# Antibody mutations against an archaeal plasmid stabilization system protein

Target, a plasmid stabilization system protein from Archaea: MGRYSVLISKKADKFLSSKIDKKIKRKILDEILDLEDFPFLALSHDMAKIKGRDNYYRFRIGSVRIIFRIEKSDRKIFIEKIDLRGSAYK

Starting antibody Fv, with VH and VL each numbered sequentially: VH: EVQLVQSGAEVKKPGESLKISCKGSGYTFTFADIGWVRQMPGKGLEWMGIINPEESETRYSPSFQGQVTISADKSISTAYLQWSSLKASDTAMYYCARARRKDYFYVLDIWGQGTMVTVSS VL: DIQMTQSPSTLSASVGDRVTITCRASQSISNYLAWYQQRPGKAPKLLIYKASTLHSGVPSRFSGSGSGTEFTLTISSLQPDDFATYYCQHSDKSPPTLTFGQGTKVEIK

Structure prediction before any mutation:
């Protein structure tokens, strides 16, 4: 079984370049690379399919939410958005 | 399609300089570190050093500190290993590998094909 | 510095055999250990990390166990592609340093 290539949108890349703690950023980046092993992720992830949107998924790392899309035929995963969940905005 | 592709084999003389390359594709290069590993003919694996390509932050094994230079150009997703003056004892296979941090240690999850460097008179 | 010592250095086996390779750390490293396979003439590849977690795409005949100072890699039924040299590896988290064991060569009997 081949690994997925994980691609980052311009919007997601801009979030990663923002003012976030370096240790949290490194964790986010490593967790994004774990998507290469979809659906055979060895670690438990807080991941769910997005209702009403084919091939779209979300998963969470603490207060950070990641939205991604899967193209199975090309074996590609597109990171569409990374943001902070509402609790981070108070 | 996640891979690291290294530059081709080199045959050099003692005292010559050399820079070999390791190009990453299929992933965002700055999301992980790149490690370099030496394997002398018939011998085991030896860690040489590691670089964070986003910040160009390097860490060398004590055995290789001052012996080689590790660098990266993130704009072309490439890491480098270089010598200013090769010795015959530098004859070896050199691997680059993608280094990922899992909890409290690094693992090398993707390896390049290797670059054979032969240094002889 | 932590030393990683593998045993045996060389092992002869037949297809179908159960093979066990041992890695010993000079001091406790919890479960922070990885195993690599290197086939003749090829680059190493990751088999197992965190002592027992199978890397993606690695056949289920490979398994790892242990914690602290003693670790084992087991191949439940040796296949032709498994004749290779196996390395254990530990690393410190900060600053990063990586240490390999000396290797265990599995040869055809």
């Amino acid at each position: 079984m081949g690994r997925y290539s994980v691609l980052i949108s311009k919007k997601a890349d801009k979030f990663l370049s923002s003012k976030i703690d370096k240790k949290i950023k490194r964790k986010i980046l490593d967790e994004i690379l774990d998507l290469e092993d979809f659906p055979f992720l060895a670690l438990s992830h807080d991941m769910a399919k997005i209702k009403g949107r084919d091939n779209y998924y979300r998963f969470r790392i603490g207060s950070v939410r990641i939205i991604f899309r899967i193209e199975k035929s090309d074996r590609k995963i597109f990171i569409e958005k990374i943001d902070l969940r509402g609790s981070a905005y108070k | 399609e996640v891979q690291l592709v290294q530059s081709g084999a080199e045959v050099k003389k003692p005292g010559e300089s050399l820079k070999i390359s390791c190009k990453g594709s299929g992933y965002t290069f700055t999301f992980a570190d790149i490690g370099w590993v030496r394997q002398m003919p018939g011998k085991g694996l030896e860690w040489m050093g590691i670089i964070n390509p986003e910040e160009s932050e390097t860490r060398y094994s004590p055995s290789f500190q001052g012996q080689v230079t590790i660098s990266a150009d993130k704009s072309i997703s490439t890491a480098y290993l270089q010598w200013s003056s090769l010795k015959a004892s530098d004859t070896a296979m050199y691997y680059c590998a993608r280094a990922r941090r899992k909890d409290y240690f690094y693992v090398l999850d993707i390896w390049g094909q290797g670059t054979m460097v032969t240094v002889s008179s | 510095d932590i030393q990683m010592t593998q045993s045996p250095s060389t092992l002869s086996a037949s297809v179908g055999d159960r093979v066990t390779i041992t890695c010993r750390a000079s001091q406790s490293i919890s479960n922070y250990l990885a195993w690599y396979q290197q086939r003749p003439g090829k680059a190493p590849k990751l088999l197992i990390y965190k002592a027992s977690t199978l890397h993606s795409g690695v056949p289920s005949r490979f398994s790892g166990s242990g914690s602290g100072t003693e670790f084992t890699l087991t191949i439940s039924s040796l296949q032709p592609d498994d004749f290779a040299t196996y390395y254990c590896q530990h690393s410190d988290k900060s600053p990063p340093t990586l240490t390999f064991g000396q290797g265990t060569k599995v040869e055809i009997k």

All structures and binding outcomes here are computed, not measured.

## Design 1: VH Phe27 and Phe98

Phenylalanine in place of both VH Tyr27 (CDR-H1) and VH Arg98 (CDR-H3) is predicted to diminish binding sharply relative to the starting antibody, our baseline. There, Tyr27 rests against target Leu33, and Arg98 forms a salt bridge with target Glu36. The mutant has no reliable pose. Losing the bridge may matter, but neither mutation is isolated.

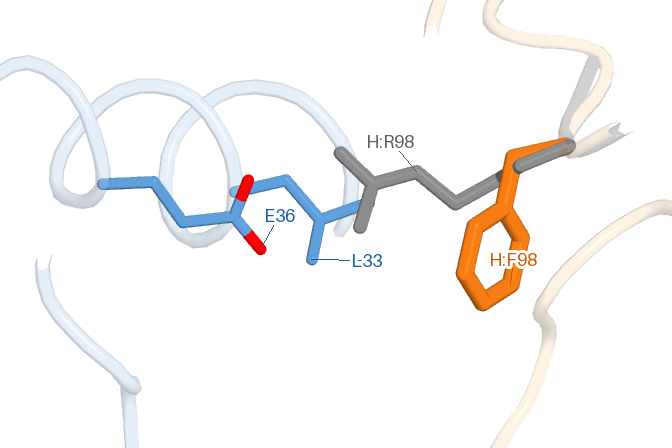
VH Phe98 (orange) in place of arginine (gray), laid onto the baseline pose, with target Leu33 and Glu36 (blue). In every panel, a dashed line is a polar contact in that particular model; only those that persist from model to model count as bonds in the text.

## Design 2: VH Asn100 and VL Pro49

With asparagine in place of VH Arg100 (CDR-H3) and proline in place of VL Tyr49 (framework), predicted affinity falls steeply. Baseline Arg100 forms salt bridges with target Asp30 and Asp34, hydrogen-bonds to the Asp30 backbone and lies against target Leu33. Tyr49 has no consistent target contact, though proline could disturb the framework. The mutant cannot be placed with confidence.

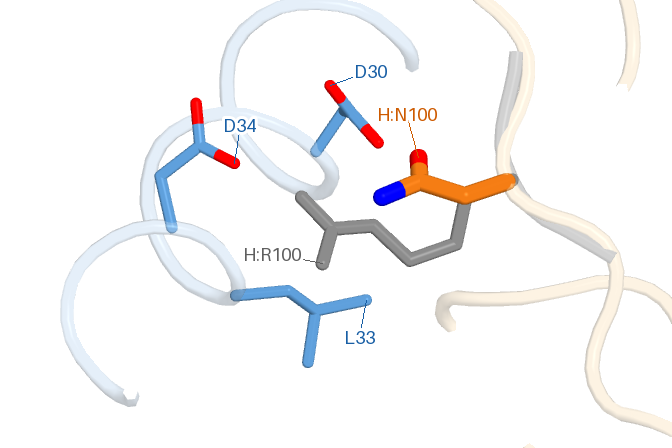
VH Asn100 in place of arginine, on the baseline pose, with target Asp30, Leu33 and Asp34.

## Design 3: VH Gly27, Tyr52 and Trp100

Glycine in place of VH Tyr27, tyrosine in place of VH Asn52 (CDR-H2) and tryptophan in place of VH Arg100 give what is expected to be a much weaker binder. Asn52 only grazes target Arg26, but the other replaced side chains both touch target Leu33. The new pose is uncertain, and no single cause can be identified.

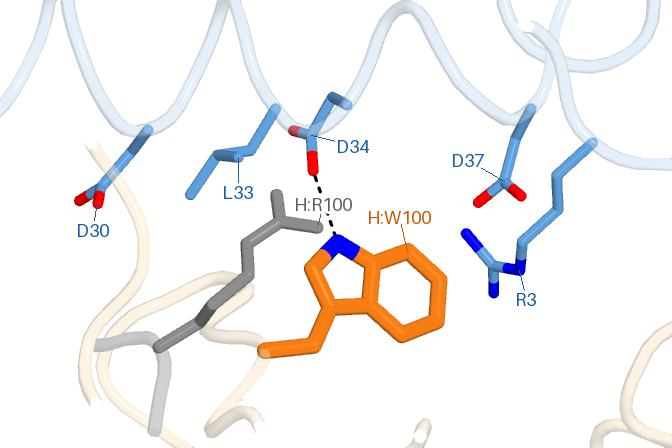
VH Trp100 in place of arginine, with target Arg3, Asp30, Leu33, Asp34 and Asp37.

## Design 4: VH Phe100

Phenylalanine in place of VH Arg100, alone, scores far below the baseline in predicted binding. No dependable pose emerges. A ring could cover target Leu33 but cannot pair with the flanking aspartates, suggesting that hydrophobic bulk is not enough here.

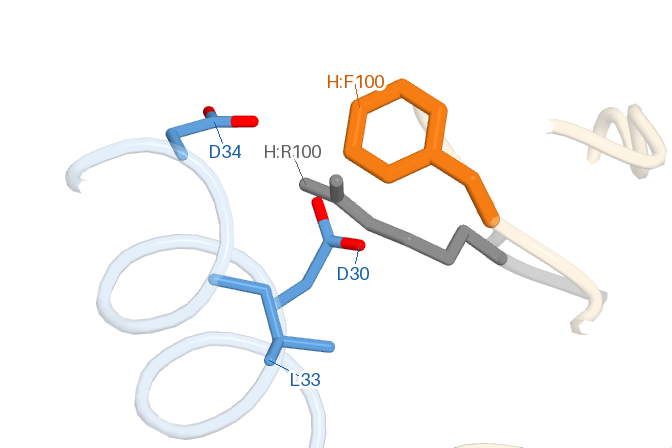
VH Phe100 in place of arginine, on the baseline pose, with target Asp30, Leu33 and Asp34.

## Design 5: VH Val32 and Met101

Predicted affinity is about unchanged with valine in place of VH Ala32 (CDR-H1) and methionine in place of VH Arg101 (CDR-H3). Valine sits against target Leu33, which alanine only brushes. Methionine removes a positive charge near target Arg26 and skims target Asp30. However, VH Phe31 leaves Leu33, and VH Asp33 loses its salt bridge with Arg26. Gains and losses may cancel, and the baseline stays.

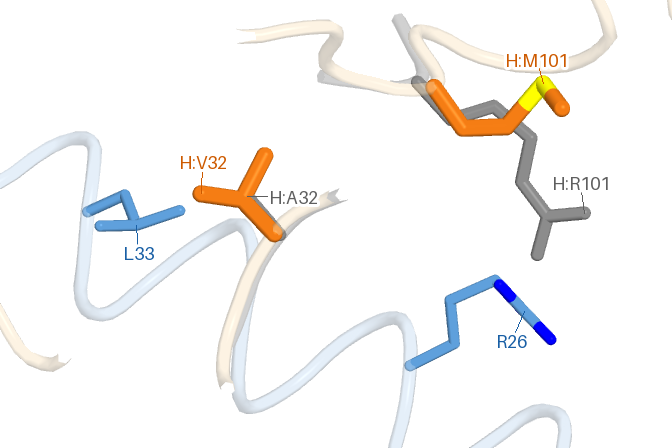
VH Met101 and Val32 in place of arginine and alanine, with target Arg26 and Leu33.

## Design 6: VH Gly100

Glycine in place of VH Arg100 is predicted to diminish binding greatly, leaving the pose unresolved. Since removing the side chain fares as poorly as substituting a ring, arginine's reach and charge probably both suit target Asp30 and Asp34.

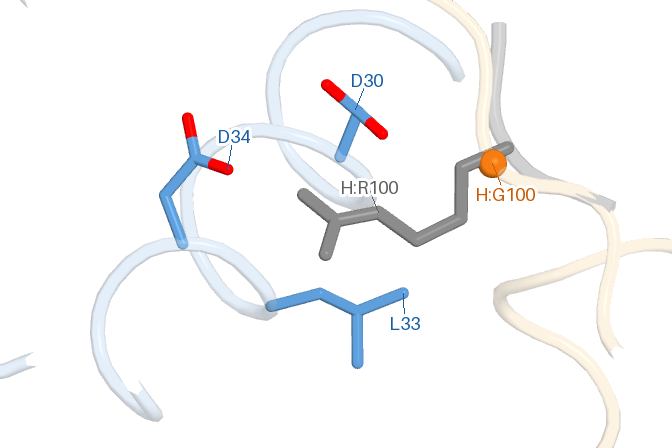
VH Gly100 in place of arginine, on the baseline pose, with target Asp30, Leu33 and Asp34.

## Design 7: VH Ile28

Predicted affinity rises with isoleucine in place of VH Thr28 (CDR-H1). Threonine hardly reaches target Val6 and Ile8, whereas isoleucine nestles against Ile8. A larger nonpolar side chain likely covers this hydrophobic strand better. VH Val2 also gains contact with target Arg3, and VH Arg101 with target Arg26. This design becomes the baseline.

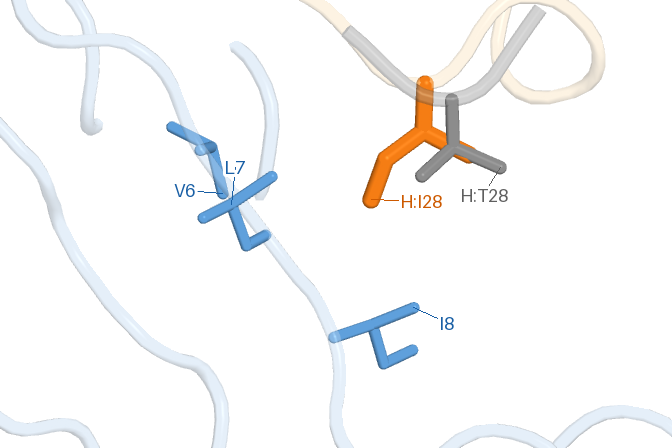
VH Ile28 in place of threonine, with target Val6, Leu7 and Ile8.

## Design 8: VH Ile27

Isoleucine in place of VH Tyr27 makes predicted affinity fall sharply. Tyrosine's ring lies against target Leu33, while the mutant has no trustworthy pose. A shorter side chain, branched near the backbone, may lack the reach or shape needed here.

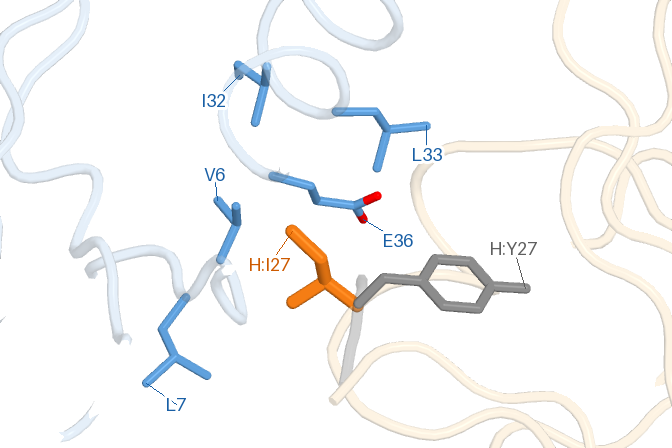
VH Ile27 in place of tyrosine, on the baseline pose, with target Val6, Leu7, Ile32, Leu33 and Glu36.

## Design 9: VH Tyr31

Tyrosine in place of VH Phe31 (CDR-H1) is predicted to boost binding. Phenylalanine contacts target Leu16, Leu29, Ile32 and Leu33. Tyrosine keeps all but Leu16 and adds a hydrogen bond to target Asp13, although VH Arg101 slips off target Arg26. The hydroxyl seems to find a polar partner at the hydrophobic patch's edge. The baseline now includes Tyr31.

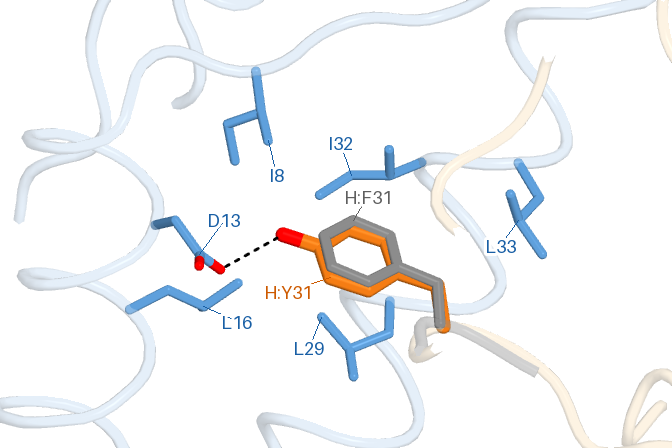
VH Tyr31 in place of phenylalanine, with target Ile8, Asp13, Leu16, Leu29, Ile32 and Leu33.

## Design 10: VH Phe55 and Ala100

With phenylalanine in place of VH Glu55 (CDR-H2) and alanine in place of VH Arg100, predicted affinity decreases greatly. Neither replacement can form the baseline's salt bridges, from Glu55 to target Lys22 and from Arg100 to target Asp30 and Asp34, and no convincing pose results. Losing Arg100 could suffice, so Glu55's importance remains unclear.

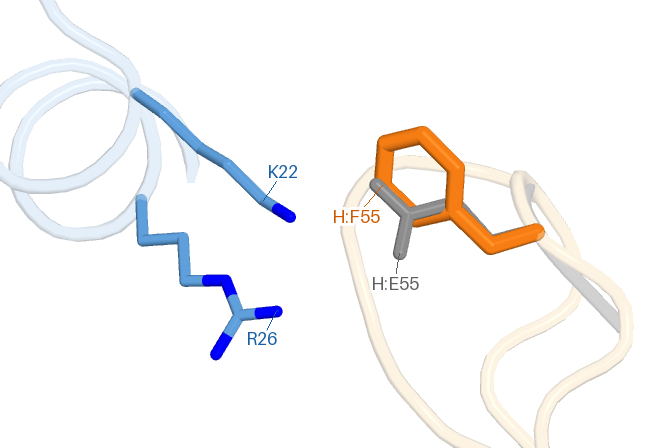
VH Phe55 in place of glutamate, on the baseline pose, with target Lys22 and Arg26.

## Design 11: VH Arg27 and Arg110

Arginine in place of both VH Tyr27 and VH Ile110 (CDR-H3) yields what is expected to be a stronger binder. The pose shifts. Position 27 trades target Leu33 for contact with target Ile8 and a salt bridge with Asp13. Where Ile110 touches target Arg3, Arg110 brings a like charge close, but it also pairs with target Glu36 and hydrogen-bonds to the Tyr4 backbone.

VH Gln3 gains a hydrogen bond to target Ser5, VH Ile28 reaches target Leu29, and VH Tyr31 exchanges target Ile32 and Leu33 for Ile8. The new polar links plausibly outweigh the lost packing, and both mutations enter the baseline.

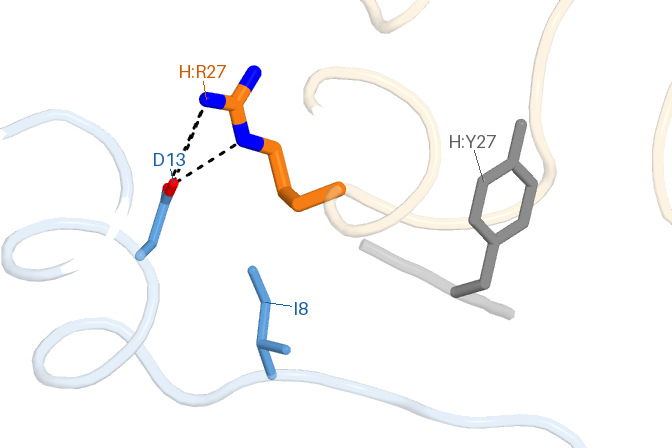
VH Arg27 in place of tyrosine, with the old binder laid onto the new pose, beside target Ile8 and Asp13.

## Design 12: VH Thr27

Threonine in place of VH Arg27 scores well below the baseline, a large loss in predicted binding. It scarcely reaches target Ile8 and cannot form the salt bridge with Asp13. VH Gln3 also loses target Ser5, and new contacts, such as VH Ile28 with target Leu33, apparently do not compensate. This pose seems to need a long, positive side chain here.

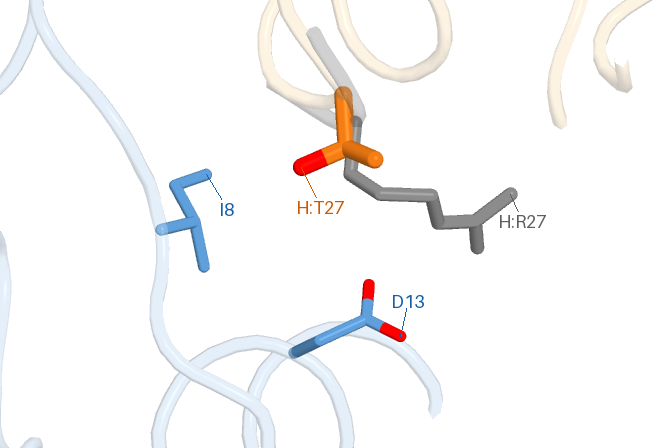
VH Thr27 in place of arginine, with target Ile8 and Asp13.

## Design 13: VH Asn33

Predicted affinity falls steeply with asparagine in place of VH Asp33 (CDR-H1). Aspartate forms a salt bridge with target Arg26, and its similarly sized, neutral replacement gives no reliable pose. Charge probably matters, although design 5 keeps the aspartate and loses that bridge without a net penalty, so the bridge may not explain everything.

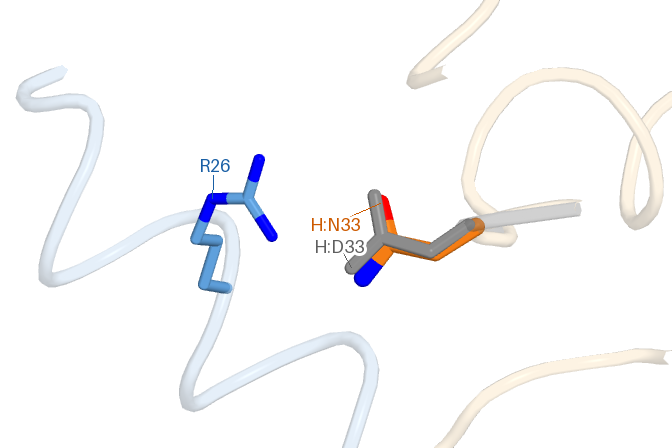
VH Asn33 in place of aspartate, on the baseline pose, with target Arg26.

## Design 14: VH Tyr27 and Ser28

Tyrosine in place of VH Arg27 and serine in place of VH Ile28 are together predicted to diminish binding severely. The pose shifts, with Tyr27 back against target Leu33. Serine only brushes target Val6 and Ile8, giving up isoleucine's packing on Ile8 and Leu29. Target Asp13 loses both its salt bridge and its hydrogen bonds from VH Tyr31. Either mutation could be responsible.

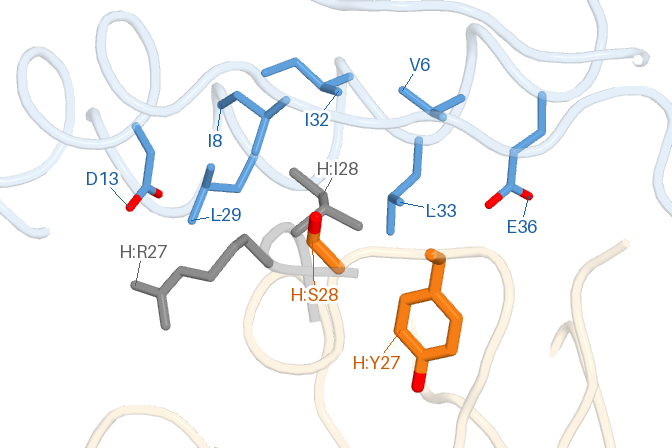
VH Ser28 and Tyr27 in place of isoleucine and arginine, with target residues including Ile8, Asp13, Leu29 and Leu33.

## Design 15: VH Leu52, VH Leu101 and VL Thr56

With leucine in place of both VH Asn52 and VH Arg101, and threonine in place of VL Ser56 (CDR-L2), predicted affinity increases. The replaced VH residues only graze target Arg26 and Asp30, respectively, and neither leucine makes a lasting target contact. Threonine retains serine's packing and hydrogen bond with target Asp37 and also touches target Arg3, perhaps through its extra methyl group.

VH Arg27 gains packing on target Asp13 and VH Glu54 on target Lys25, while VH Ile28 leaves target Leu29. No mutation can be credited alone, and all three join the baseline.

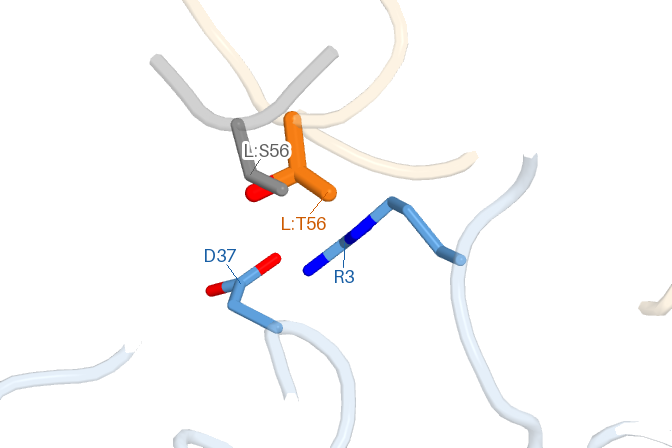
VL Thr56 in place of serine, with target Arg3 and Asp37.

## Design 16: VH Asn31

Asparagine in place of VH Tyr31 is expected to make a far weaker binder. Tyrosine lies against target Ile8, Leu16 and Leu29 and hydrogen-bonds to Asp13 and the backbone of Asp13 and Ser17. The mutant's pose is uncertain. Asparagine can form hydrogen bonds too, but probably lacks the necessary reach and nonpolar surface.

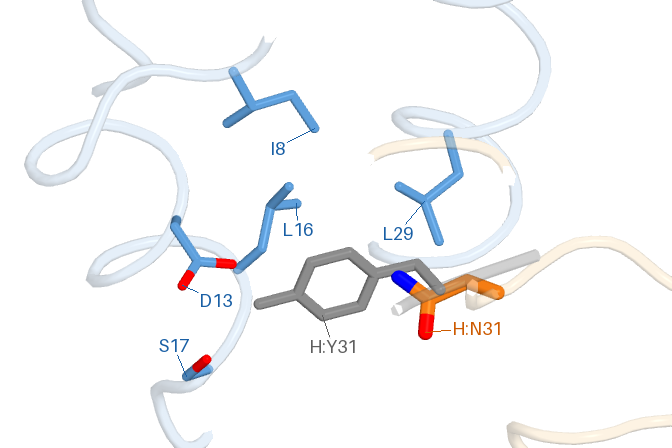
VH Asn31 in place of tyrosine, on the baseline pose, with target Ile8, Asp13, Leu16, Ser17 and Leu29.

## What the predictions favor

Design 15 is the best overall, with a confidently modelled interface and predicted binding far above the start. It carries VH Arg27, Ile28, Tyr31, Leu52, Leu101 and Arg110, plus VL Thr56.

Final sequence: VH: EVQLVQSGAEVKKPGESLKISCKGSGRIFTYADIGWVRQMPGKGLEWMGIILPEESETRYSPSFQGQVTISADKSISTAYLQWSSLKASDTAMYYCARARLKDYFYVLDRWGQGTMVTVSS VL: DIQMTQSPSTLSASVGDRVTITCRASQSISNYLAWYQQRPGKAPKLLIYKASTLHTGVPSRFSGSGSGTEFTLTISSLQPDDFATYYCQHSDKSPPTLTFGQGTKVEIK

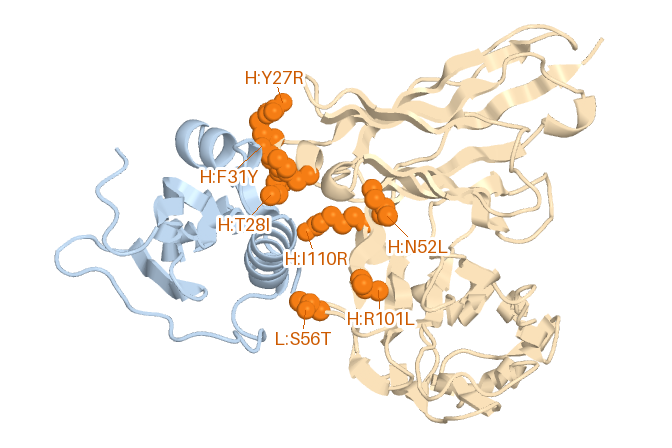
The final complex, with the target pale blue, the binder pale orange and side chains that differ from the start as orange spheres.

The predictions favor nonpolar contact with the target's hydrophobic patch, surrounded by complementary charges. In VH CDR-H1, isoleucine at 28 covers target Ile8, tyrosine at 31 spans target Ile8, Leu16 and Leu29 while bonding to Asp13, and arginine at 27 pairs with that same aspartate.

Positive VH side chains suit the target's acidic helix: Arg100 and Lys102 at Asp34, and Arg98 and Arg110 at Glu36. Negative ones suit its basic stretch: VH Asp33 and Glu55 at Arg26, and VH Glu54 at Lys25. VL Thr56 supplies a small hydrogen-bonding partner for target Asp37. Of these, only Arg100 and Asp33 are tested individually.

The changes to avoid, by these predictions, are replacing VH Arg100 with a neutral residue, neutralizing VH Asp33, putting a short side chain at VH 27 and removing the aromatic ring at VH 31.